The starting design is an antibody Fv modelled against a nucleotidyltransferase domain protein from Tepidimonas, where it sits across helices and their neighbouring loops. Residues are numbered sequentially along each chain, not by an antibody scheme.

Starting design: VH: QVQLVQSGAEVKKPGASVKVSCKASGYTFTDGYIHWVRQAPGQGLEWMGYINPKSGFAKYNEKFKGKATMTSDTSASTAYMELSSLRSDDTAVYYCARHSDDDYNGLAYWGQGTTVTVSS VL: DIVMTQSPSTLSASVGDRVTITCKASQSISLLLAWYQQKPGKAPKLLISDADYLQSGVPSRFSGSGSGTEFTLTISSLQPDDFATYFCQQDSGGRFTFGQGTKLEIK

Target: MLGAVLRYEVESMDRDDILDTLRRQRALLAERFGVRAIALFGSQARGDATPSSDIDLLVELDPAHRTLRNYFQLRDHLQQALGSPVDMSTPDALKPAIRHRVQSEAIYA

In silico complex, binder last:
């Protein structure tokens, strides 16, 4: 029954839902995880995401929260809030070749 | 101050439909989603879904797809939830609700509830 | 769907008691948990957001804790106004699930 697998596919958030969720979380993200700014980029921001696509987020952290523990706790939190796998990047970790493209397509929450 | 005021109680026969309204005030209506939550007599709370008034897009709990239709009228700052093909087990209080202003999770603002009674 | 299980279902206590109510999620929900109080004939009242953030106007005797799959609501010194039903609610993936409720009764 191939159709049964397609029928049970979990509906993911669209771009507007992702952005609205991040905006509703701004106080929590700042206070618990040190997030100064957060943006959506990649296929979700462009509108060409598939159901298997990760959510690409650009995250700026205050210096006190730039730790591996905080990074993984933040990623886990965002994955639960958004209901999809999250790929987090910081502005300075972007490869130079893609940095301009990512920054031009980013939609800040 | 944010207020959500719902339409009055309804008594319906099985097979009928009902449309509950939720008029919002005290904020820009298109800035907040409206959630619908039901509570059958003596039972707990059950999330039905939400509508985004800006886009008109609605997301439903799978249990209520085909039963509930959520709409809004931005010119009237009013959200609606329509139940079709009513059965006796649709008897419940139906609430509309909105998120807090502080951008934390949870539904801070609730309507007073609309009792829908379905009986033969 | 994520199932939220509260315990106990009913709790009898006296004014001045310290009470705790537990909520367990069937899978991790990080901090995405809220607590509500409901009195008969009234809409629910939001007490706590994001596991431990106390809402404005809620007495400081209410507190929340937990993350992941286990969460606790605590009332440090029970007052007459606190006899009600309490619900937890998860907000993972933009889909809400409520616990079945805990009725707090006067002993």
């Amino acid at each position: 029954m191939l159709g049964a697998v397609l029928r049970y596919e979990v509906e993911s958030m669209d771009r507007d839902d992702i952005l609205d969720t991040l905006r509703r979380q701004r106080a929590l993200l700042a206070e618990r995880f040190g997030v100064r700014a957060i943006a959506l980029f990649g296929s979700q921001a462009r509108g060409d995401a598939t159901p298997s696509s990760d959510i690409d987020l650009l995250v700026e952290l205050d210096p006190a929260h730039r730790t591996l523990r905080n990074y993984f706790q933040l990623r886990d939190h965002l994955q639960q809030a958004l209901g999809s796998p999250v790929d987090m990047s910081t502005p300075d970790a972007l490869k130079p070749a893609i940095r301009h493209r990512v920054q031009s397509e980013a939609i800040y929450a | 101050q944010v207020q959500l005021v719902q339409s009055g109680a309804e008594v319906k026969k099985p097979g009928a439909s009902v449309k509950v309204s939720c008029k919002a005030s005290g904020y820009t209506f298109t800035d907040g989603y409206i959630h619908w939550v039901r509570q059958a007599p003596g039972q707990g709370l059950e999330w039905m879904g939400y509508i985004n008034p800006k886009s008109g897009f609605a997301k439903y709990n799978e249990k209520f797809k085909g039963k509930a239709t959520m709409t809004s009228d931005t010119s009237a700052s009013t959200a609606y939830m329509e139940l079709s093909s009513l059965r006796s087990d649709d008897t419940a209080v139906y609430y509309c609700a909105r998120h807090s202003d502080d951008d934390y999770n949870g539904l801070a603002y609730w309507g007073q509830g609309t009792t829908v009674t379905v009986s033969s | 769907d994520i199932v939220m299980t509260q315990s106990p279902s009913t709790l009898s206590a006296s004014v001045g008691d310290r009470v705790t109510i537990t909520c367990k999620a069937s899978q991790s929900i990080s901090l995405l948990l809220a607590w509500y109080q409901q009195k008969p004939g009234k809409a629910p009242k939001l007490l706590i957001s994001d596991a431990d953030y106390l809402q404005s106007g809620v007495p400081s005797r209410f507190s929340g804790s937990g993350s992941g799959t286990e969460f606790t609501l605590t009332i440090s010194s029970l007052q007459p106004d606190d006899f009600a039903t309490y619900f937890c609610q998860q907000d993972s993936g933009g889909r809400f699930t409520f616990g079945q409720g805990t009725k707090l009764e006067i002993k």

Heavy-chain Tyr33 and Tyr50 hydrogen-bond to target Asp17, while heavy-chain His99 rests against target Arg24 and heavy-chain Tyr104 against target Ala27 and Leu28. The light chain covers target His77, Gln80 and Ala81 and forms a salt bridge with target Arg32. Every structure and every effect on binding described here is computed, not measured. Each step mutates the incumbent, the best design so far.

Problem: What does heavy-chain p.Tyr50Trp, in CDR-H2, do to predicted binding?

Solution: The variant is expected to be a far weaker binder. Tryptophan is bulkier than tyrosine and lacks its hydroxyl, so it may be unable to keep the hydrogen bond to target Asp17. No reliable pose emerges to confirm this.

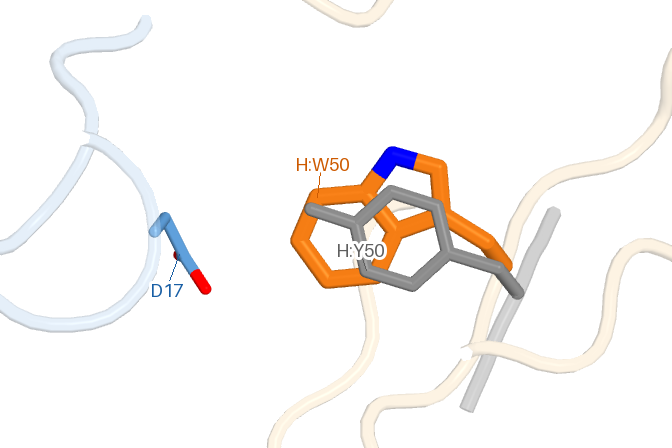
Heavy-chain p.Tyr50Trp is shown beside target Asp17, with the old side chain gray, the new one orange and the target blue. Dashes in these pictures mark polar contacts in a single prediction; a bond that most other predictions lack is treated as absent in the text.

Problem: How does light-chain p.Leu31His + p.Gly93Tyr, spanning CDR-L1 and CDR-L3, fare?

Solution: Much weaker binding is expected. In the incumbent, light-chain Leu31 grazes target Leu28, Arg32, Phe33 and His77, and light-chain Gly93 hydrogen-bonds, backbone to backbone, with target Gln80 and Ala81. The variant cannot be placed with confidence, and neither mutation can be blamed alone.

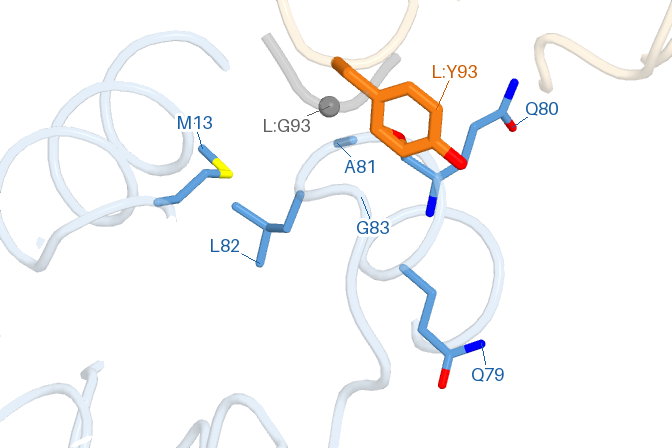
Light-chain p.Gly93Tyr is shown with target Met13 and Gln79 through Gly83.

Problem: What if the same positions receive light-chain p.Leu31Gly + p.Gly93Asn?

Solution: This too is expected to be a far weaker binder, so the starting design remains the incumbent. Both pairs remove a leucine near hydrophobic target residues, a possible shared cause. However, both also alter light-chain position 93, and neither yields a trustworthy pose.

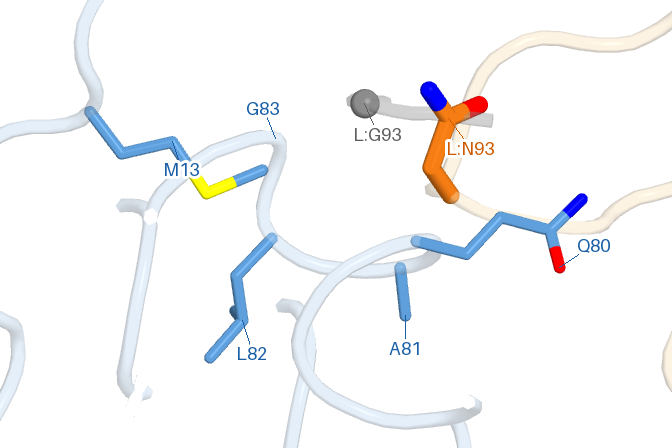
Light-chain p.Gly93Asn is shown with target Met13 and Gln80 through Gly83.

Problem: Heavy-chain p.Asp103Asn turns an acid in CDR-H3 into an amide. What follows?

Solution: The result is expected to be a far stronger binder and becomes the incumbent. Either residue only brushes the target around Arg23, Arg24, Arg26 and Ala27, but nearby heavy-chain Asn105 gains a hydrogen bond to target Arg24. Removing the charge without adding bulk may let the loop settle better against this helix.

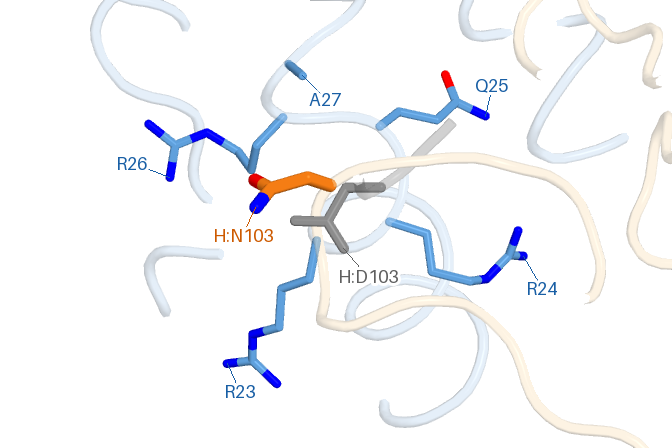
Heavy-chain p.Asp103Asn is shown with target Arg23 through Ala27.

Problem: Does heavy-chain p.His99Val, also in CDR-H3, change the prediction?

Solution: Expected binding is about the same, and the incumbent stays. Histidine both packs against target Arg24 and, in this incumbent, hydrogen-bonds to it. Valine keeps only the packing, which suggests that this hydrogen bond adds little.

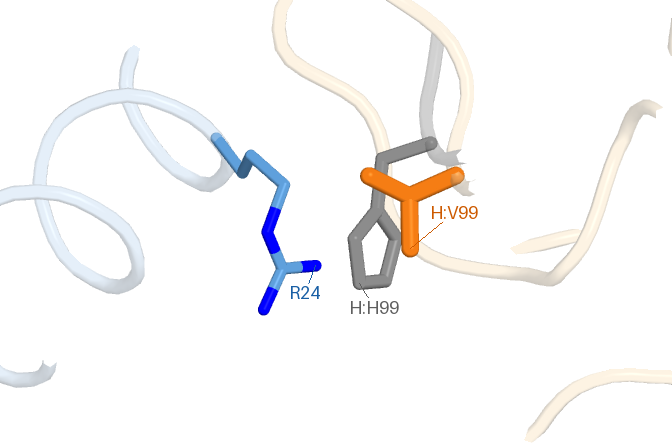
Heavy-chain p.His99Val is shown beside target Arg24.

Problem: Further along that loop, what is the effect of heavy-chain p.Asn105Phe?

Solution: A weaker binder is expected. Asparagine hydrogen-bonds to target Arg24, whereas phenylalanine hardly meets it. The ring has no oxygen to accept a bond from arginine and apparently offers too little packing in exchange.

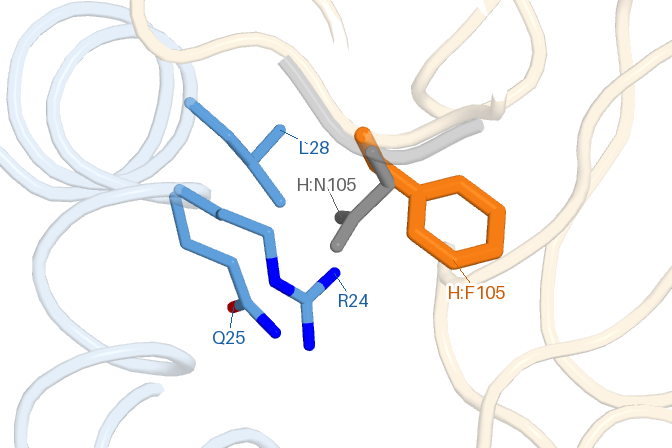
Heavy-chain p.Asn105Phe is shown with target Arg24, Gln25 and Leu28.

Problem: How does heavy-chain p.Lys59His, in CDR-H2, compare with the incumbent?

Solution: It is expected to bind far more weakly. Lysine lies against target Glu11 and hydrogen-bonds to its backbone. Histidine instead bonds to target Glu11 and Asp17, while heavy-chain His99 loses its hydrogen bond to target Arg24. The new bonds probably cannot replace a long, positive side chain among these acids.

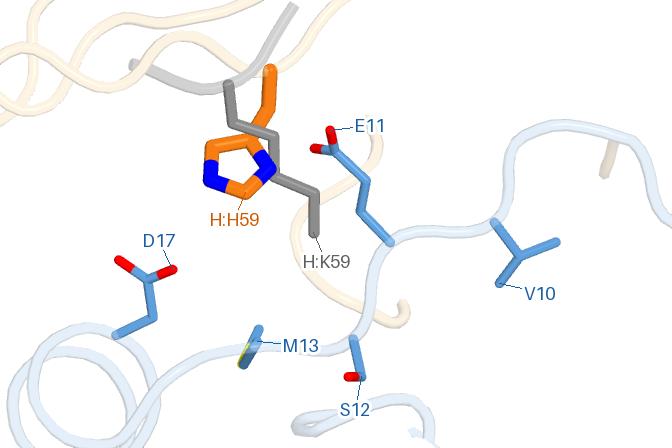
Heavy-chain p.Lys59His is shown with target Val10 through Met13 and Asp17.

Problem: What comes of heavy-chain p.Asp102Lys + light-chain p.Asp52Pro, in CDR-H3 and CDR-L2?

Solution: The variant is expected to be a comparable binder and is not carried forward. Heavy-chain position 102 has no lasting target contact with either residue. Light-chain Pro52 gives up the aspartate's salt bridge and merely skims target Arg32. Meanwhile, light-chain Tyr53 gains packing on target Leu28 and a hydrogen bond to target Glu31, and heavy-chain Asn105 gains a backbone hydrogen bond with target Arg24. The gains may offset the loss.

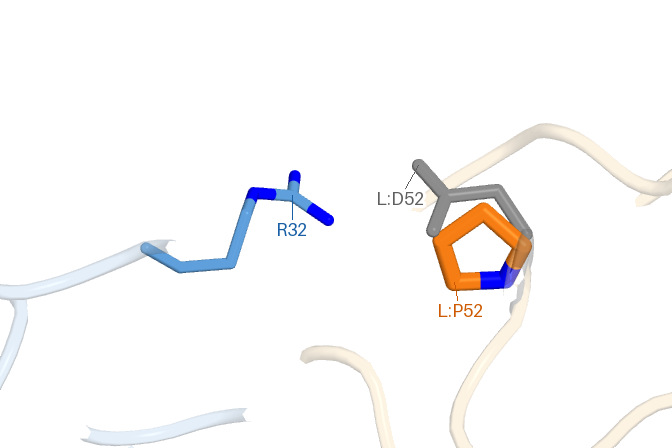
Light-chain p.Asp52Pro is shown beside target Arg32.

Problem: Back in CDR-H2, what happens with heavy-chain p.Lys59Leu?

Solution: The expectation is a much weaker binder. Leucine's side chain can neither reproduce lysine's hydrogen bond to the backbone of target Glu11 nor complement the nearby acids. Its placement is uncertain, but both replacements tried here point to a need for lysine's charge and reach.

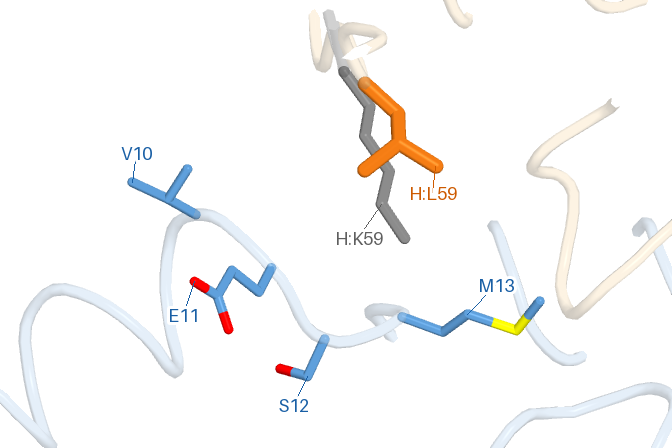
Heavy-chain p.Lys59Leu is overlaid on the earlier design's pose, with target Val10 through Met13.

Problem: What does heavy-chain p.Asn103His do in CDR-H3?

Solution: It is expected to make a weaker binder. Asparagine lightly touches target Arg23, Arg24 and Arg26 through Leu28, while histidine retains only a glancing contact with target Ala27. A ring may be too large for the loop to lie close to the helix.

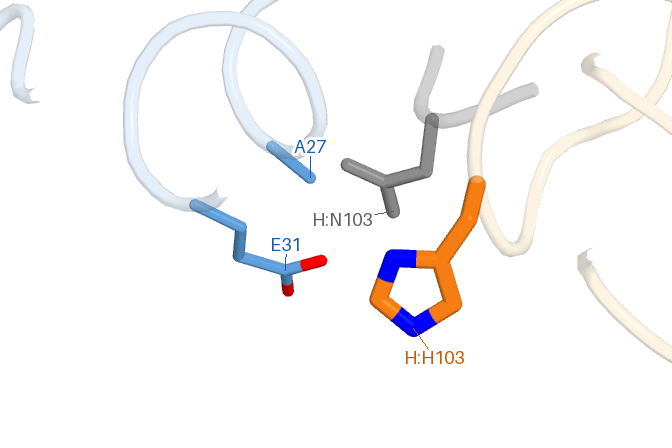
Heavy-chain p.Asn103His is shown with target Ala27 and Glu31, the old binder overlaid on the new pose.

Problem: How does the design respond to heavy-chain p.Asn52Pro, in CDR-H2?

Solution: Binding is expected to be far weaker. Asparagine hydrogen-bonds to target Asp16, but proline makes no consistent contact, and heavy-chain Tyr33 also loses its bond to the backbone of target Asp17. Proline lacks a hydrogen-bond donor and restricts the backbone, so it may disturb its neighbours as well.

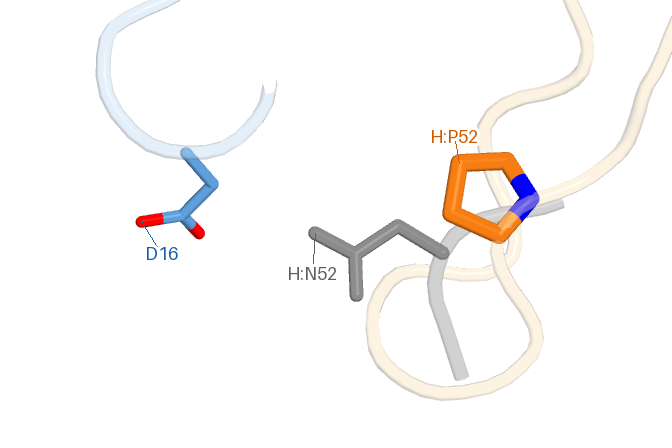
Heavy-chain p.Asn52Pro is shown beside target Asp16.

Problem: Heavy-chain p.His99Tyr + p.Asp102Tyr puts tyrosines into CDR-H3. With what result?

Solution: Essentially unchanged binding is expected, and the incumbent holds. Like valine earlier, heavy-chain Tyr99 rests against target Arg24 without histidine's hydrogen bond. Heavy-chain position 102 still finds no regular partner, so its new ring seems to go unused.

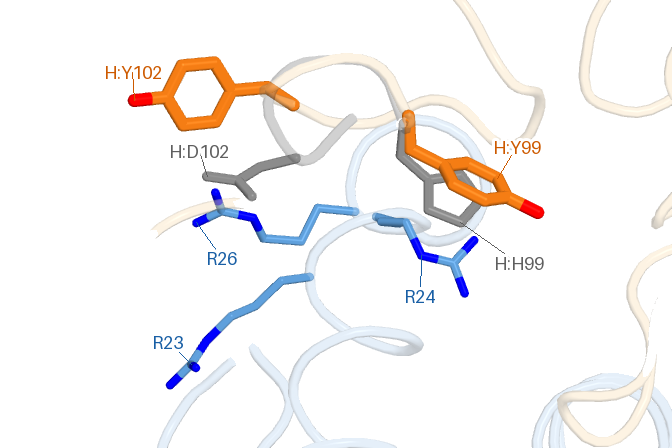
Heavy-chain p.His99Tyr + p.Asp102Tyr is shown with target Arg23, Arg24 and Arg26.

Problem: What about heavy-chain p.Phe57Lys, which exchanges a ring for a charge in CDR-H2?

Solution: This is expected to be a stronger binder, and it takes over as incumbent. Phenylalanine only skirts target Glu9 and Asp14, whereas lysine forms a salt bridge with Asp14. A flexible, positive side chain appears better matched to this acidic loop.

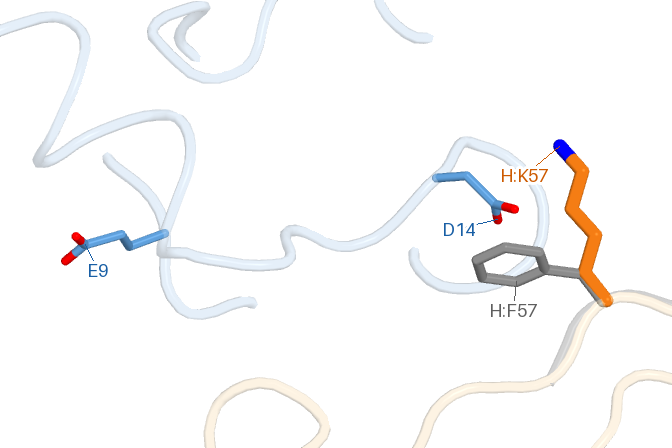
Heavy-chain p.Phe57Lys is shown with target Glu9 and Asp14.

Problem: How does heavy-chain p.Asn103Gly + light-chain p.Gly93Met, in CDR-H3 and CDR-L3, turn out?

Solution: A stronger binder is expected, and both mutations enter the incumbent. Beforehand, heavy-chain Asn103 packs against target Arg26 and shares a backbone hydrogen bond with target Ala27. Glycine extends that backbone bonding across target Arg26, Ala27 and Leu28, and heavy-chain Tyr104 regains packing on Leu28. Having no side chain plausibly allows a closer approach.

Light-chain Met93 keeps the backbone bonds to target Gln80 and Ala81 and adds packing against target Gly83. Credit cannot be divided between the mutations, but light-chain position 93 evidently need not be glycine.

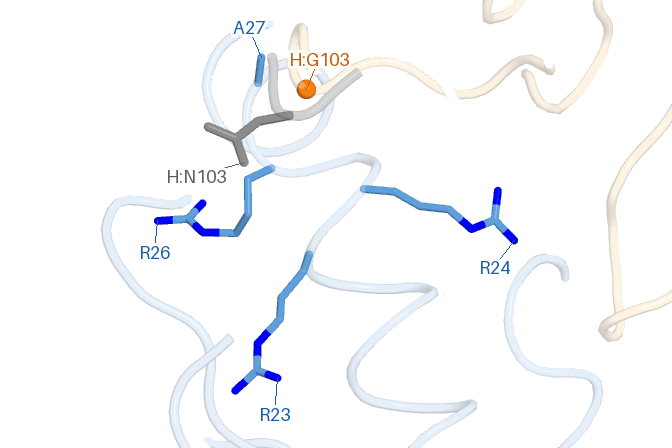
Heavy-chain p.Asn103Gly is shown with target Arg23, Arg24, Arg26 and Ala27.

Problem: What is the effect of light-chain p.Ser92Asp, in CDR-L3?

Solution: The variant is expected to be a far weaker binder and is set aside. In the incumbent, the serine only brushes target Gln80 and Ala81, while aspartate forms a salt bridge with target Arg7. Light-chain Ser28 gains a backbone hydrogen bond to target Gln80. Light-chain Met93 gains packing on target Met13 and Leu82 but loses its backbone bond with target Gln80. That loss, or the cost of burying a charge, may matter, though the contacts do not readily explain so large a drop.

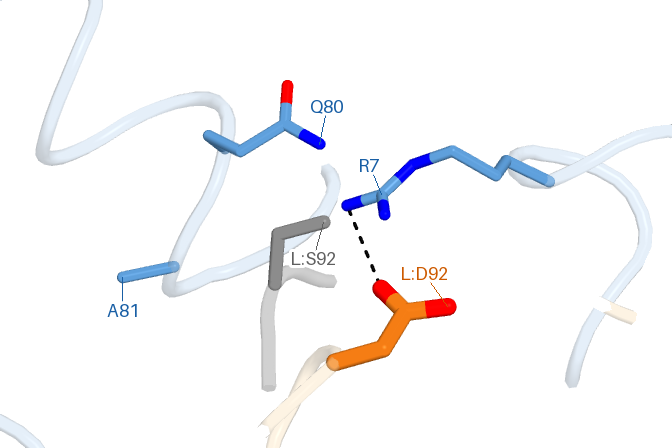
Light-chain p.Ser92Asp is shown with target Arg7, Gln80 and Ala81.

The best design of the series differs from the start by heavy-chain p.Phe57Lys + heavy-chain p.Asp103Gly + light-chain p.Gly93Met. It is expected to be a far stronger binder than the start, and its interface is modelled with confidence.

Final design: VH: QVQLVQSGAEVKKPGASVKVSCKASGYTFTDGYIHWVRQAPGQGLEWMGYINPKSGKAKYNEKFKGKATMTSDTSASTAYMELSSLRSDDTAVYYCARHSDDGYNGLAYWGQGTTVTVSS VL: DIVMTQSPSTLSASVGDRVTITCKASQSISLLLAWYQQKPGKAPKLLISDADYLQSGVPSRFSGSGSGTEFTLTISSLQPDDFATYFCQQDSMGRFTFGQGTKLEIK

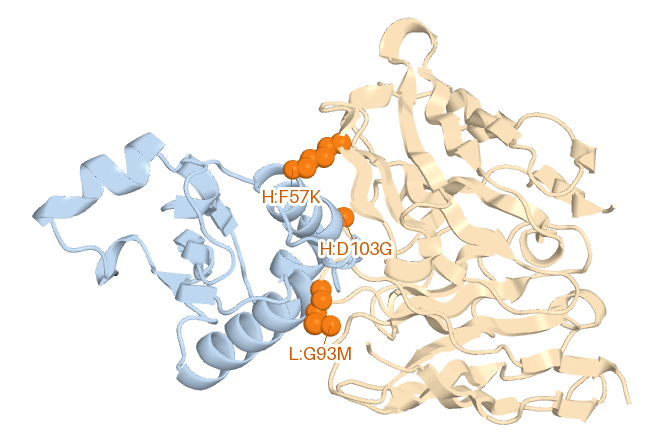
The whole final complex is shown with the target pale blue, the binder pale orange and the side chains that differ from the start as orange spheres.

Along the target's acidic stretch from Glu11 to Asp20, the predictions favor positive charges and hydrogen-bond donors. Heavy-chain Lys57, Lys59 and Lys65 form salt bridges with target Asp14, Asp17 and Glu11, respectively. Heavy-chain Tyr33 and Tyr50 bond to target Asp17, and heavy-chain Asn52 to target Asp16.

Against target Arg24 through Leu28, they favor a small, uncharged residue at heavy-chain position 103 and a polar partner for Arg24 at heavy-chain position 105, with heavy-chain Tyr104 supplying packing. Heavy-chain positions 99 and 102 appear tolerant. In the best model, light-chain Leu31 lies against target Arg32 and Phe33, light-chain Ser30 and Leu32 cover target His77 and Gln80, and light-chain Met93 holds the backbone of target Gln80 and Ala81.

The predictions disfavor tryptophan at heavy-chain position 50, proline at 52, histidine or leucine at 59, aspartate or histidine at 103 and phenylalanine at 105. In the light chain they disfavor aspartate at 92 and, less certainly, the loss of Leu31. A new salt bridge is best judged together with what happens to the contacts around it.